# Editing a nanobody against the peptide chaperone PqqD

The surface this nanobody covers is mostly helical, with a short piece of strand and a few loop residues alongside. It combines a patch of aliphatic and aromatic side chains with several polar and charged ones. It belongs to PqqD from Acidobacteriaceae, a peptide chaperone in pyrroloquinoline quinone biosynthesis.

Target sequence: MIDTSNRVPQLARGCRVQSRNEDETVLLIPEGLLRLKGAAAEILAFVDGQRTVSQITDALQAQYPPEAHAQIAQEVDGFLRSLHQRSVLLFKEA

Starting nanobody: QVQLQESGGGLVQAGGSLRLSCAASGRISKFHAVGWYRQAPGKERELVATISNSGSTNYADSVRGRFTIARDNAKNTVYLQMNSLNPEDTAVYYCNAVKRFEFIDVELGYWGQGTQVTVSS

Here is the predicted structure of the unmutated complex.
Amino acid sequence: MIDTSNRVPQLARGCRVQSRNEDETVLLIPEGLLRLKGAAAEILAFVDGQRTVSQITDALQAQYPPEAHAQIAQEVDGFLRSLHQRSVLLFKEA
Amino acid sequence: QVQLQESGGGLVQAGGSLRLSCAASGRISKFHAVGWYRQAPGKERELVATISNSGSTNYADSVRGRFTIARDNAKNTVYLQMNSLNPEDTAVYYCNAVKRFEFIDVELGYWGQGTQVTVSS
């Protein structure tokens, strides 16, 4: 999993992250929007076309106790793959 | 990767029954919940029934006692048994699956294309 995480996520054309207010972040896509909170919004803030999935995972893990790290790694990967399957983001090589 | 395909819709007379099926291309056991919504012409899409990964069911008041949702994880299929149908049940019925990421607190919804149910008087 982490060894396959050397790719760089980047939002697809026509998709962007926008803050609506202090507690609401949305991911704008051609078909509408996805409402995001907390760690999901933080993950997308790290999707900058330069950080690898591993680097995004490390950045999020740094904010939590070690016992959460395995779940964080698993969910970051799953979430980004799900967005890729929806054509919301692309993976590039580092 | 997840594709949901509804079947079993059609035309039925009031008082009749239909069984809808929703086949998933992926494992339905990975979803927090799967279920059915419906949308009649000129109305908003509304919840009909859901079944969670733990087996808990929830039904709209308008269908309680008449509709039954069931899940078959081995077949990757969700069923909606609809009994005692009336014209107000006429709608396009959509299969829905929700994938939840518990730590990052996000839900992603997946929808089928819909199947028409028409109940004539």

Every structure and binding outcome here comes from computation, with no measurement behind it. Residues are numbered sequentially along each chain, without an antibody numbering scheme.

The starting nanobody meets the target through its CDR3 loop. Its Phe101, Phe103, Ile104, Val106 and Leu108 supply the packing, while the loop's backbone forms hydrogen bonds with target Glu75 and Arg86. Each variant is built on the best design so far, called the current lead, and compared with it.

## 1. G109P

Binder Gly109, whose backbone forms a hydrogen bond with target Arg86, becomes proline.

The variant is predicted to bind better and becomes the current lead. Pro109 keeps the same hydrogen bond, so the contacts alone do not explain the gain. Glycine is the most flexible residue and proline the most constrained, and the edit may help hold the loop in its bound shape.

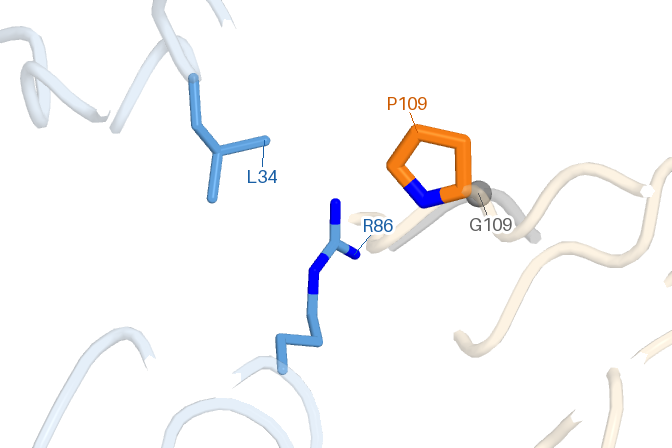
G109P with target Leu34 and Arg86, showing the old side chain in gray, the new one in orange and the target's residues in blue. These views use one predicted model apiece and draw its polar contacts as dashes; the description keeps to bonds found in a majority of the models.

## 2. E102P

Proline replaces binder Glu102, which makes a backbone hydrogen bond to target Glu75.

Predicted binding is essentially unchanged, and the current lead stays. Pro102 rests against Glu75 but lacks the hydrogen bond. Proline has no backbone NH to donate, and its packing or rigidity may roughly repay that loss.

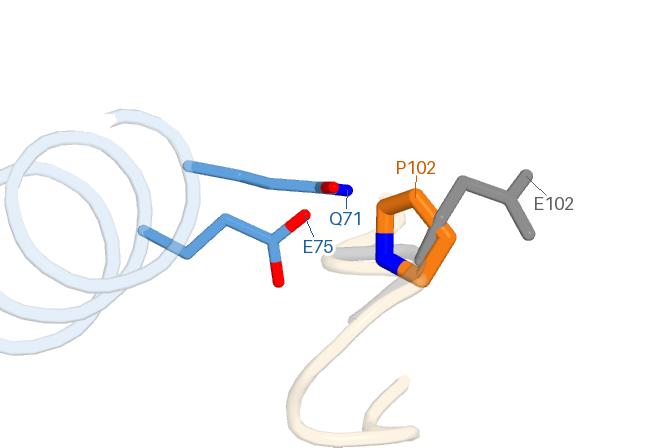
E102P with target Gln71 and Glu75.

## 3. K99L/F101W

Binder Lys99, hydrogen-bonded to target Ser82, becomes leucine. Binder Phe101, which lies along a target helix over Glu75, Gly78 and Phe79, becomes tryptophan.

Computed binding goes down sharply, and neither edit is kept. The variant cannot be placed reliably on the target, so its contacts are unknown. Leucine has no side-chain group for hydrogen bonding, and tryptophan may be too large for the space over Gly78. Either could be responsible.

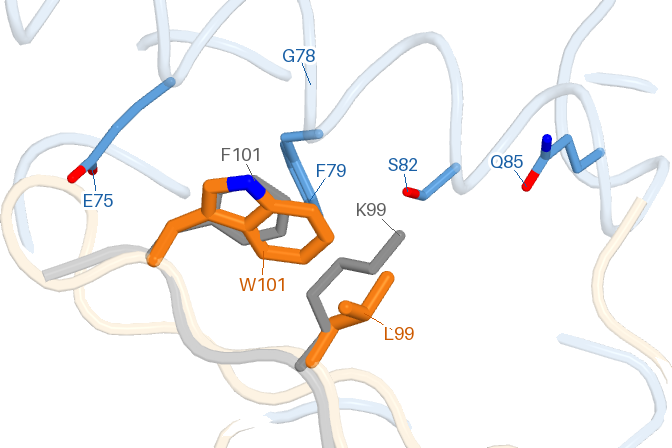
K99L/F101W with target Glu75, Gly78, Phe79, Ser82 and Gln85.

## 4. E107Y

Binder Glu107 only grazes target Leu34. This edit exchanges its charged side chain for the aromatic ring of tyrosine.

The variant is predicted to bind worse and is set aside. No dependable bound arrangement emerges, and so faint an original contact does not explain why. A residue with little direct contact may still influence the shape of its loop.

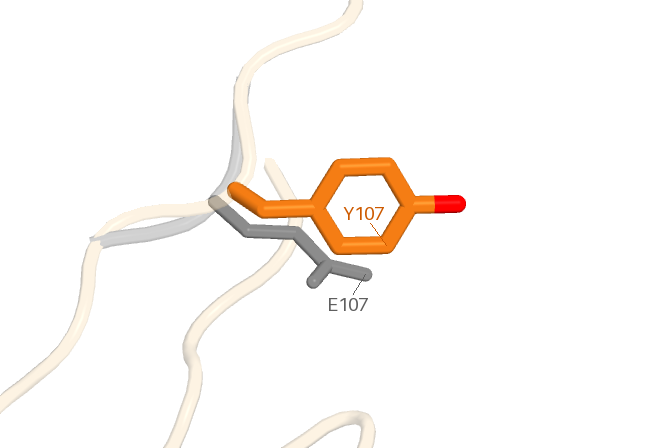
E107Y, with no target residue near enough to be drawn.

## 5. I104F/Y110S

Binder Ile104 sits among target Ala39, Ile43 and Phe79, with a backbone hydrogen bond to Glu75, and becomes phenylalanine. Binder Tyr110, which leans on target Arg86, becomes serine.

Predicted binding is greatly reduced, so the current lead stands. The modelled complex is too uncertain to read. Phenylalanine might crowd a space suited to isoleucine, while serine gives up the broad ring that lay against the arginine. This pair cannot separate the two effects.

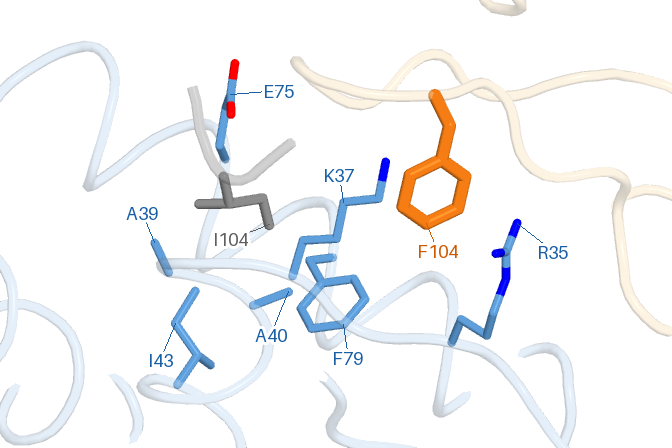
I104F laid onto the earlier design's pose, with target residues including Ala39, Ile43, Glu75 and Phe79.

## 6. L108T

Threonine takes the place of binder Leu108, which nestles against target Leu34, Phe79 and Leu83.

This single edit is far inferior by the score and is dropped. The nanobody has no well-defined position on the target. All three of the leucine's partners are hydrophobic, so a shorter side chain carrying a hydroxyl probably fills the patch poorly and brings a polar group into oily surroundings.

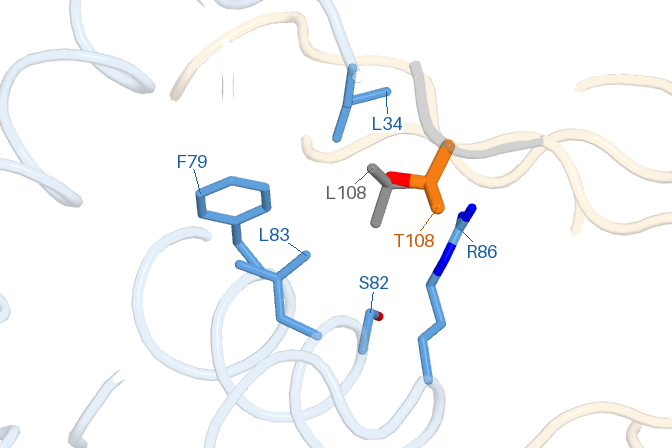
L108T laid onto the earlier design's pose, with target Leu34, Phe79, Ser82, Leu83 and Arg86.

## 7. K99T/L108W

Binder Lys99, the partner of target Ser82, changes to threonine. Binder Leu108 changes to tryptophan at the target patch formed by Leu34, Phe79 and Leu83.

The pair is predicted to bind much worse and is not carried forward. Its contacts cannot be assigned with confidence. Tryptophan is hydrophobic but may be too bulky for the patch, and threonine may be too short to reach Ser82.

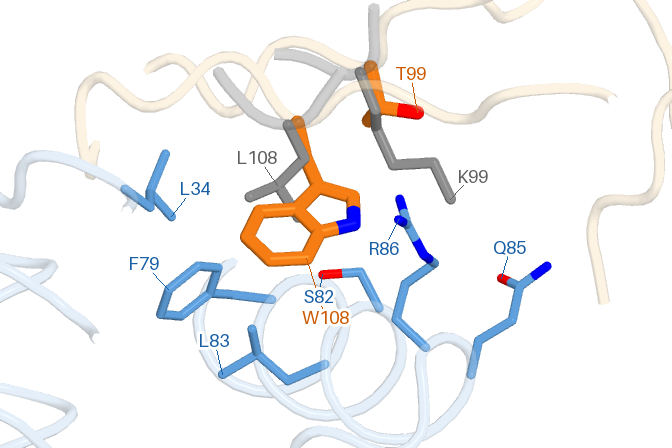
K99T/L108W with target Leu34, Phe79, Ser82, Leu83, Gln85 and Arg86.

## 8. F101H/L108D

Two binder residues that share target Phe79 change together. Phe101, which also covers target Glu75 and Gly78, becomes histidine. Leu108, which also meets target Leu34 and Leu83, becomes aspartate.

Computed binding falls steeply, and both edits are discarded. No trustworthy complex is predicted. Burying a carboxylate among hydrophobic residues is generally costly, and histidine offers a smaller, more polar ring than phenylalanine, so both edits may weaken the packing around Phe79.

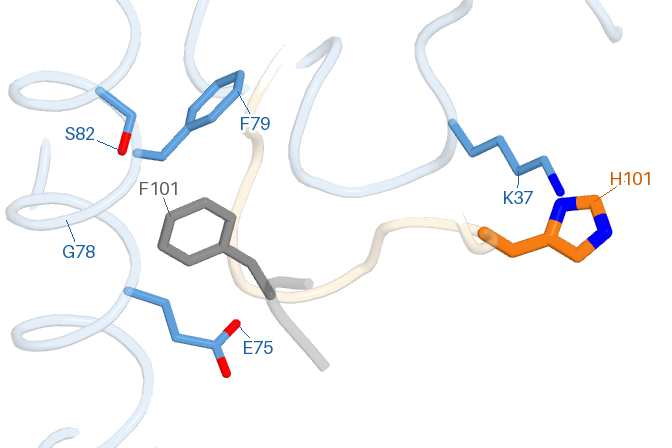
F101H laid onto the earlier design's pose, with target Lys37, Glu75, Gly78, Phe79 and Ser82.

## 9. E102T/Y110N

Threonine replaces binder Glu102, whose backbone bonds to target Glu75, and asparagine replaces binder Tyr110 beside target Arg86.

By the score, the variant is far inferior to the current lead, which remains in place. Its placement on the target is unresolved. Position 102 has already tolerated proline, which casts more suspicion on the loss of the tyrosine ring, although threonine could carry a cost of its own.

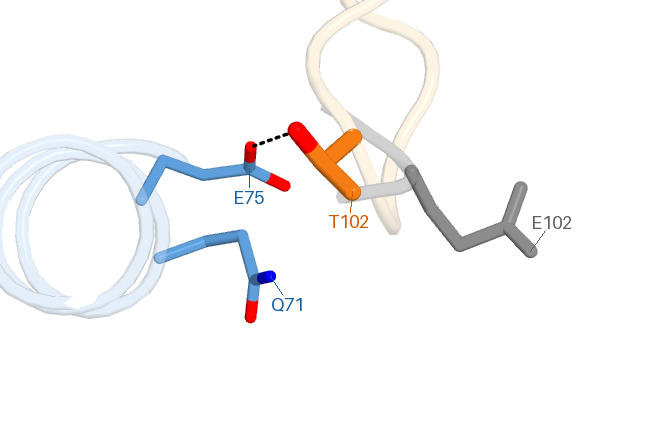
E102T with target Gln71 and Glu75.

## 10. F101W/I104V

Binder Phe101, over target Glu75, Gly78 and Phe79, grows to tryptophan. Binder Ile104, against target Ala39, Ile43 and Phe79, shrinks to valine.

Predicted binding is reduced by a wide margin, and the edits are left behind. There is no reliable structure to inspect. Both variants containing Trp101 have fared badly, which is consistent with a poor fit for the larger ring, but neither tests it alone. Valine could also leave a gap near target Ile43.

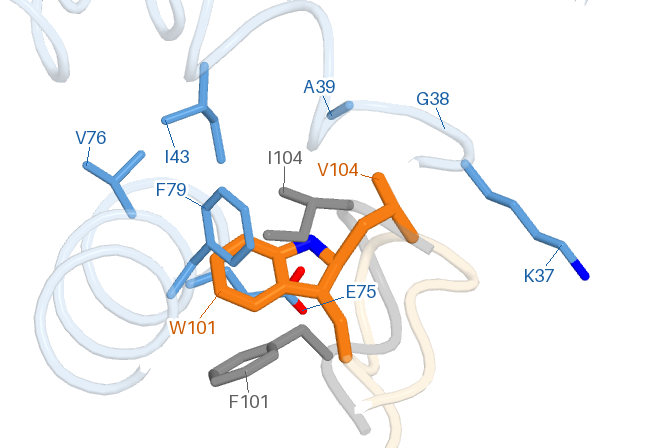
F101W/I104V with target residues including Ala39, Ile43, Glu75, Val76 and Phe79.

## 11. L108F

Binder Leu108 becomes phenylalanine, offering an aromatic ring in place of the branched chain that touches target Leu34, Phe79 and Leu83.

The variant is predicted to bind far worse, so leucine stays. The prediction does not settle on a convincing complex. Since a smaller polar residue and a larger hydrophobic one each do badly alone, this patch appears to select for shape as well as hydrophobicity.

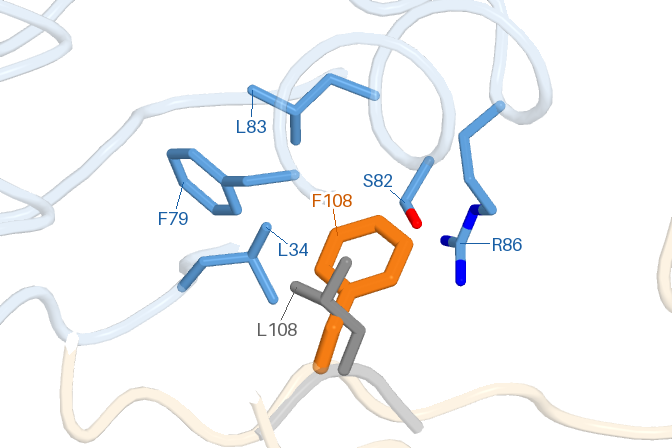
L108F with target Leu34, Phe79, Ser82, Leu83 and Arg86.

## 12. E102P/F103L

Binder Glu102 becomes proline and its neighbour Phe103 becomes leucine. Both original residues make backbone hydrogen bonds to target Glu75, and the phenylalanine also contacts target Tyr64, Gln71 and Ile72.

Computed binding goes up, and both edits enter the current lead. Leu103 keeps its backbone bond and its contacts with Gln71 and Ile72, and in this model touches target Ala68 in place of Tyr64. Pro102 trades its hydrogen bond for packing against Glu75, and binder Ile104 now packs there too.

Because E102P alone made little difference, the gain likely comes from the leucine, either by itself or together with the proline. The smaller side chain may let the loop settle more snugly against the helix.

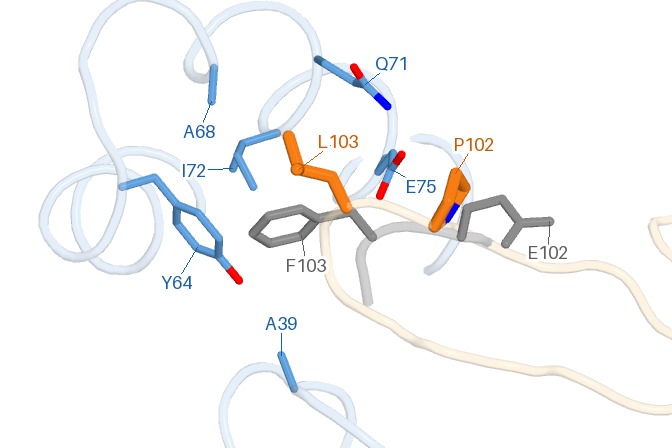
E102P/F103L with target Ala39, Tyr64, Ala68, Gln71, Ile72 and Glu75.

## 13. F101R/Y110D

Binder Phe101, against target Glu75, Gly78 and Phe79, becomes arginine. Binder Tyr110, against target Arg86, becomes aspartate. Each edit puts a charge near an opposite one on the target.

Predicted binding is strongly reduced, and the current lead is retained. With the complex so uncertain, neither possible salt bridge can be confirmed. Charge pairs exposed to water are often weak and may not make up for the packing of two aromatic rings.

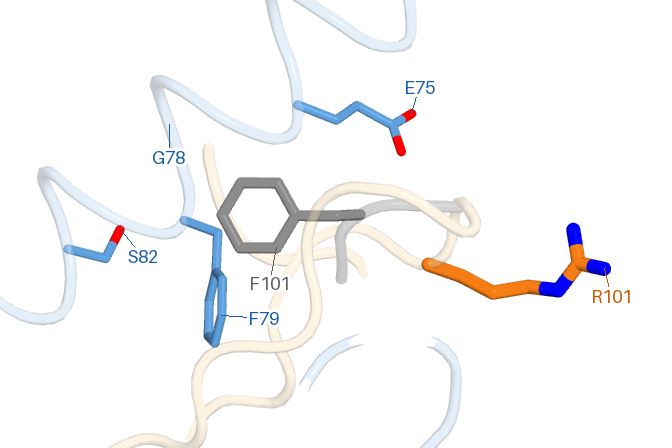
F101R laid onto the earlier design's pose, with target Glu75, Gly78, Phe79 and Ser82.

## 14. Y110S

Serine replaces binder Tyr110, which lies against target Arg86.

Computed binding goes down a long way, and the edit is rejected. The variant finds no secure placement. Tyrosine can offer arginine both a flat packing surface and a cation–π attraction, and serine can offer neither. Losing the ring may therefore have contributed to the results of variants 5, 9 and 13, though that does not clear their other edits.

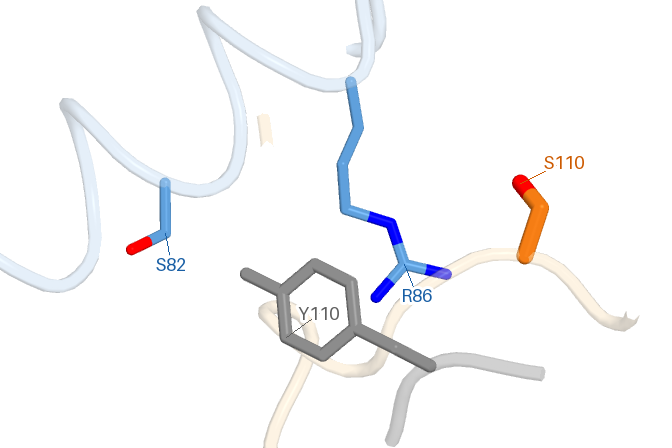
Y110S laid onto the earlier design's pose, with target Ser82 and Arg86.

## 15. F101L/L103P

Binder Phe101, covering target Glu75, Gly78 and Phe79, becomes leucine. Binder Leu103, which touches target Ala68, Gln71 and Ile72 and bonds to Glu75 through its backbone, becomes proline.

This variant is much inferior by the score and is not adopted. How it would sit on the target is unclear. Proline removes the backbone NH that presumably bonds to Glu75, and leucine at 101 may cover the helix less well than a flat ring does.

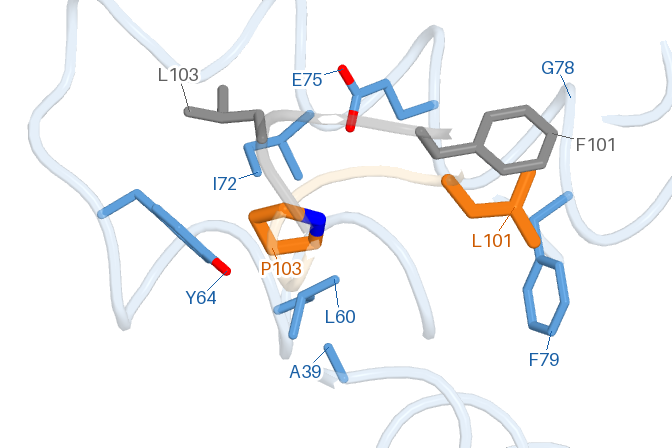
F101L/L103P with target residues including Tyr64, Ile72, Glu75, Gly78 and Phe79.

## 16. K99E/D105G

Binder Lys99, hydrogen-bonded to target Ser82, reverses its charge to become glutamate. Binder Asp105, which only brushes target Lys37, Gly38 and Ala39, becomes glycine.

The variant is predicted to bind better and takes over as the current lead. Glu99 also bonds to Ser82, whose hydroxyl can act as either donor or acceptor, while Gly105 stays in faint contact with Lys37 and Gly38. These similar contacts do not explain the gain. Glutamate may suit the neighbourhood of target Arg86, or glycine may ease a turn in the loop, but neither edit can be credited alone.

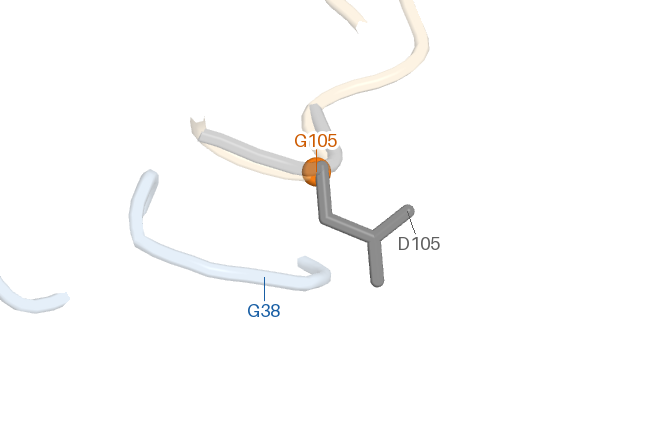
D105G with target Gly38.

## The final design

The best design overall carries K99E/E102P/F103L/D105G/G109P. It is predicted to bind far better than the starting nanobody, and its interface is modelled with moderate confidence.

Final sequence: QVQLQESGGGLVQAGGSLRLSCAASGRISKFHAVGWYRQAPGKERELVATISNSGSTNYADSVRGRFTIARDNAKNTVYLQMNSLNPEDTAVYYCNAVERFPLIGVELPYWGQGTQVTVSS

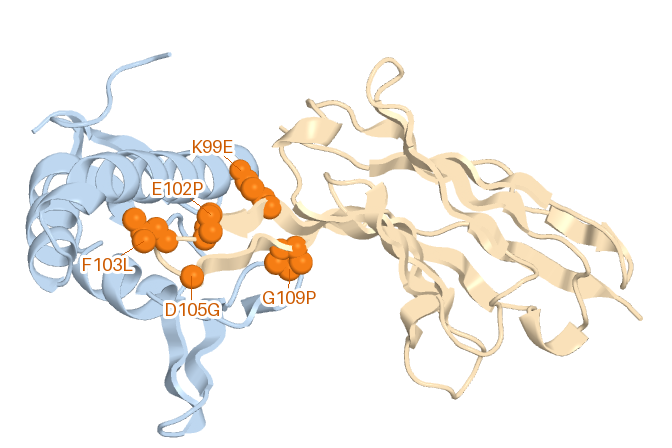
The whole final complex, with the target in pale blue, the binder in pale orange and the side chains that differ from the start as orange spheres.

## What this target wants from a binder

The predictions favor a CDR3 that surrounds target Phe79 with closely fitting hydrophobic side chains, supplied in the final model by Phe101, Val106 and Leu108. Single edits give the clearest support to binder Leu108, which also meets target Leu83, and to binder Tyr110 against target Arg86. Keeping binder Phe101 and Ile104 also looks prudent, although they were only changed alongside other residues. With proline before it, leucine is favored over phenylalanine at binder position 103, where it ends up touching target Tyr64, Ala68, Gln71 and Ile72.

The modelled hydrogen bonds come mostly from the binder's backbone: Leu103 and Ile104 to target Glu75, Ile104 to the backbone of target Ala39, and Pro109 to target Arg86. Proline is favored over glycine at 109, where it also rests on target Leu34. Binder position 99 appears to suit a polar side chain that reaches target Ser82, with glutamate favored in combination with glycine at 105.

The predictions argue against a bulkier or more polar residue at binder position 108, a small polar residue at 110, tyrosine at 107, and giving up aromatic packing for possible charge pairs.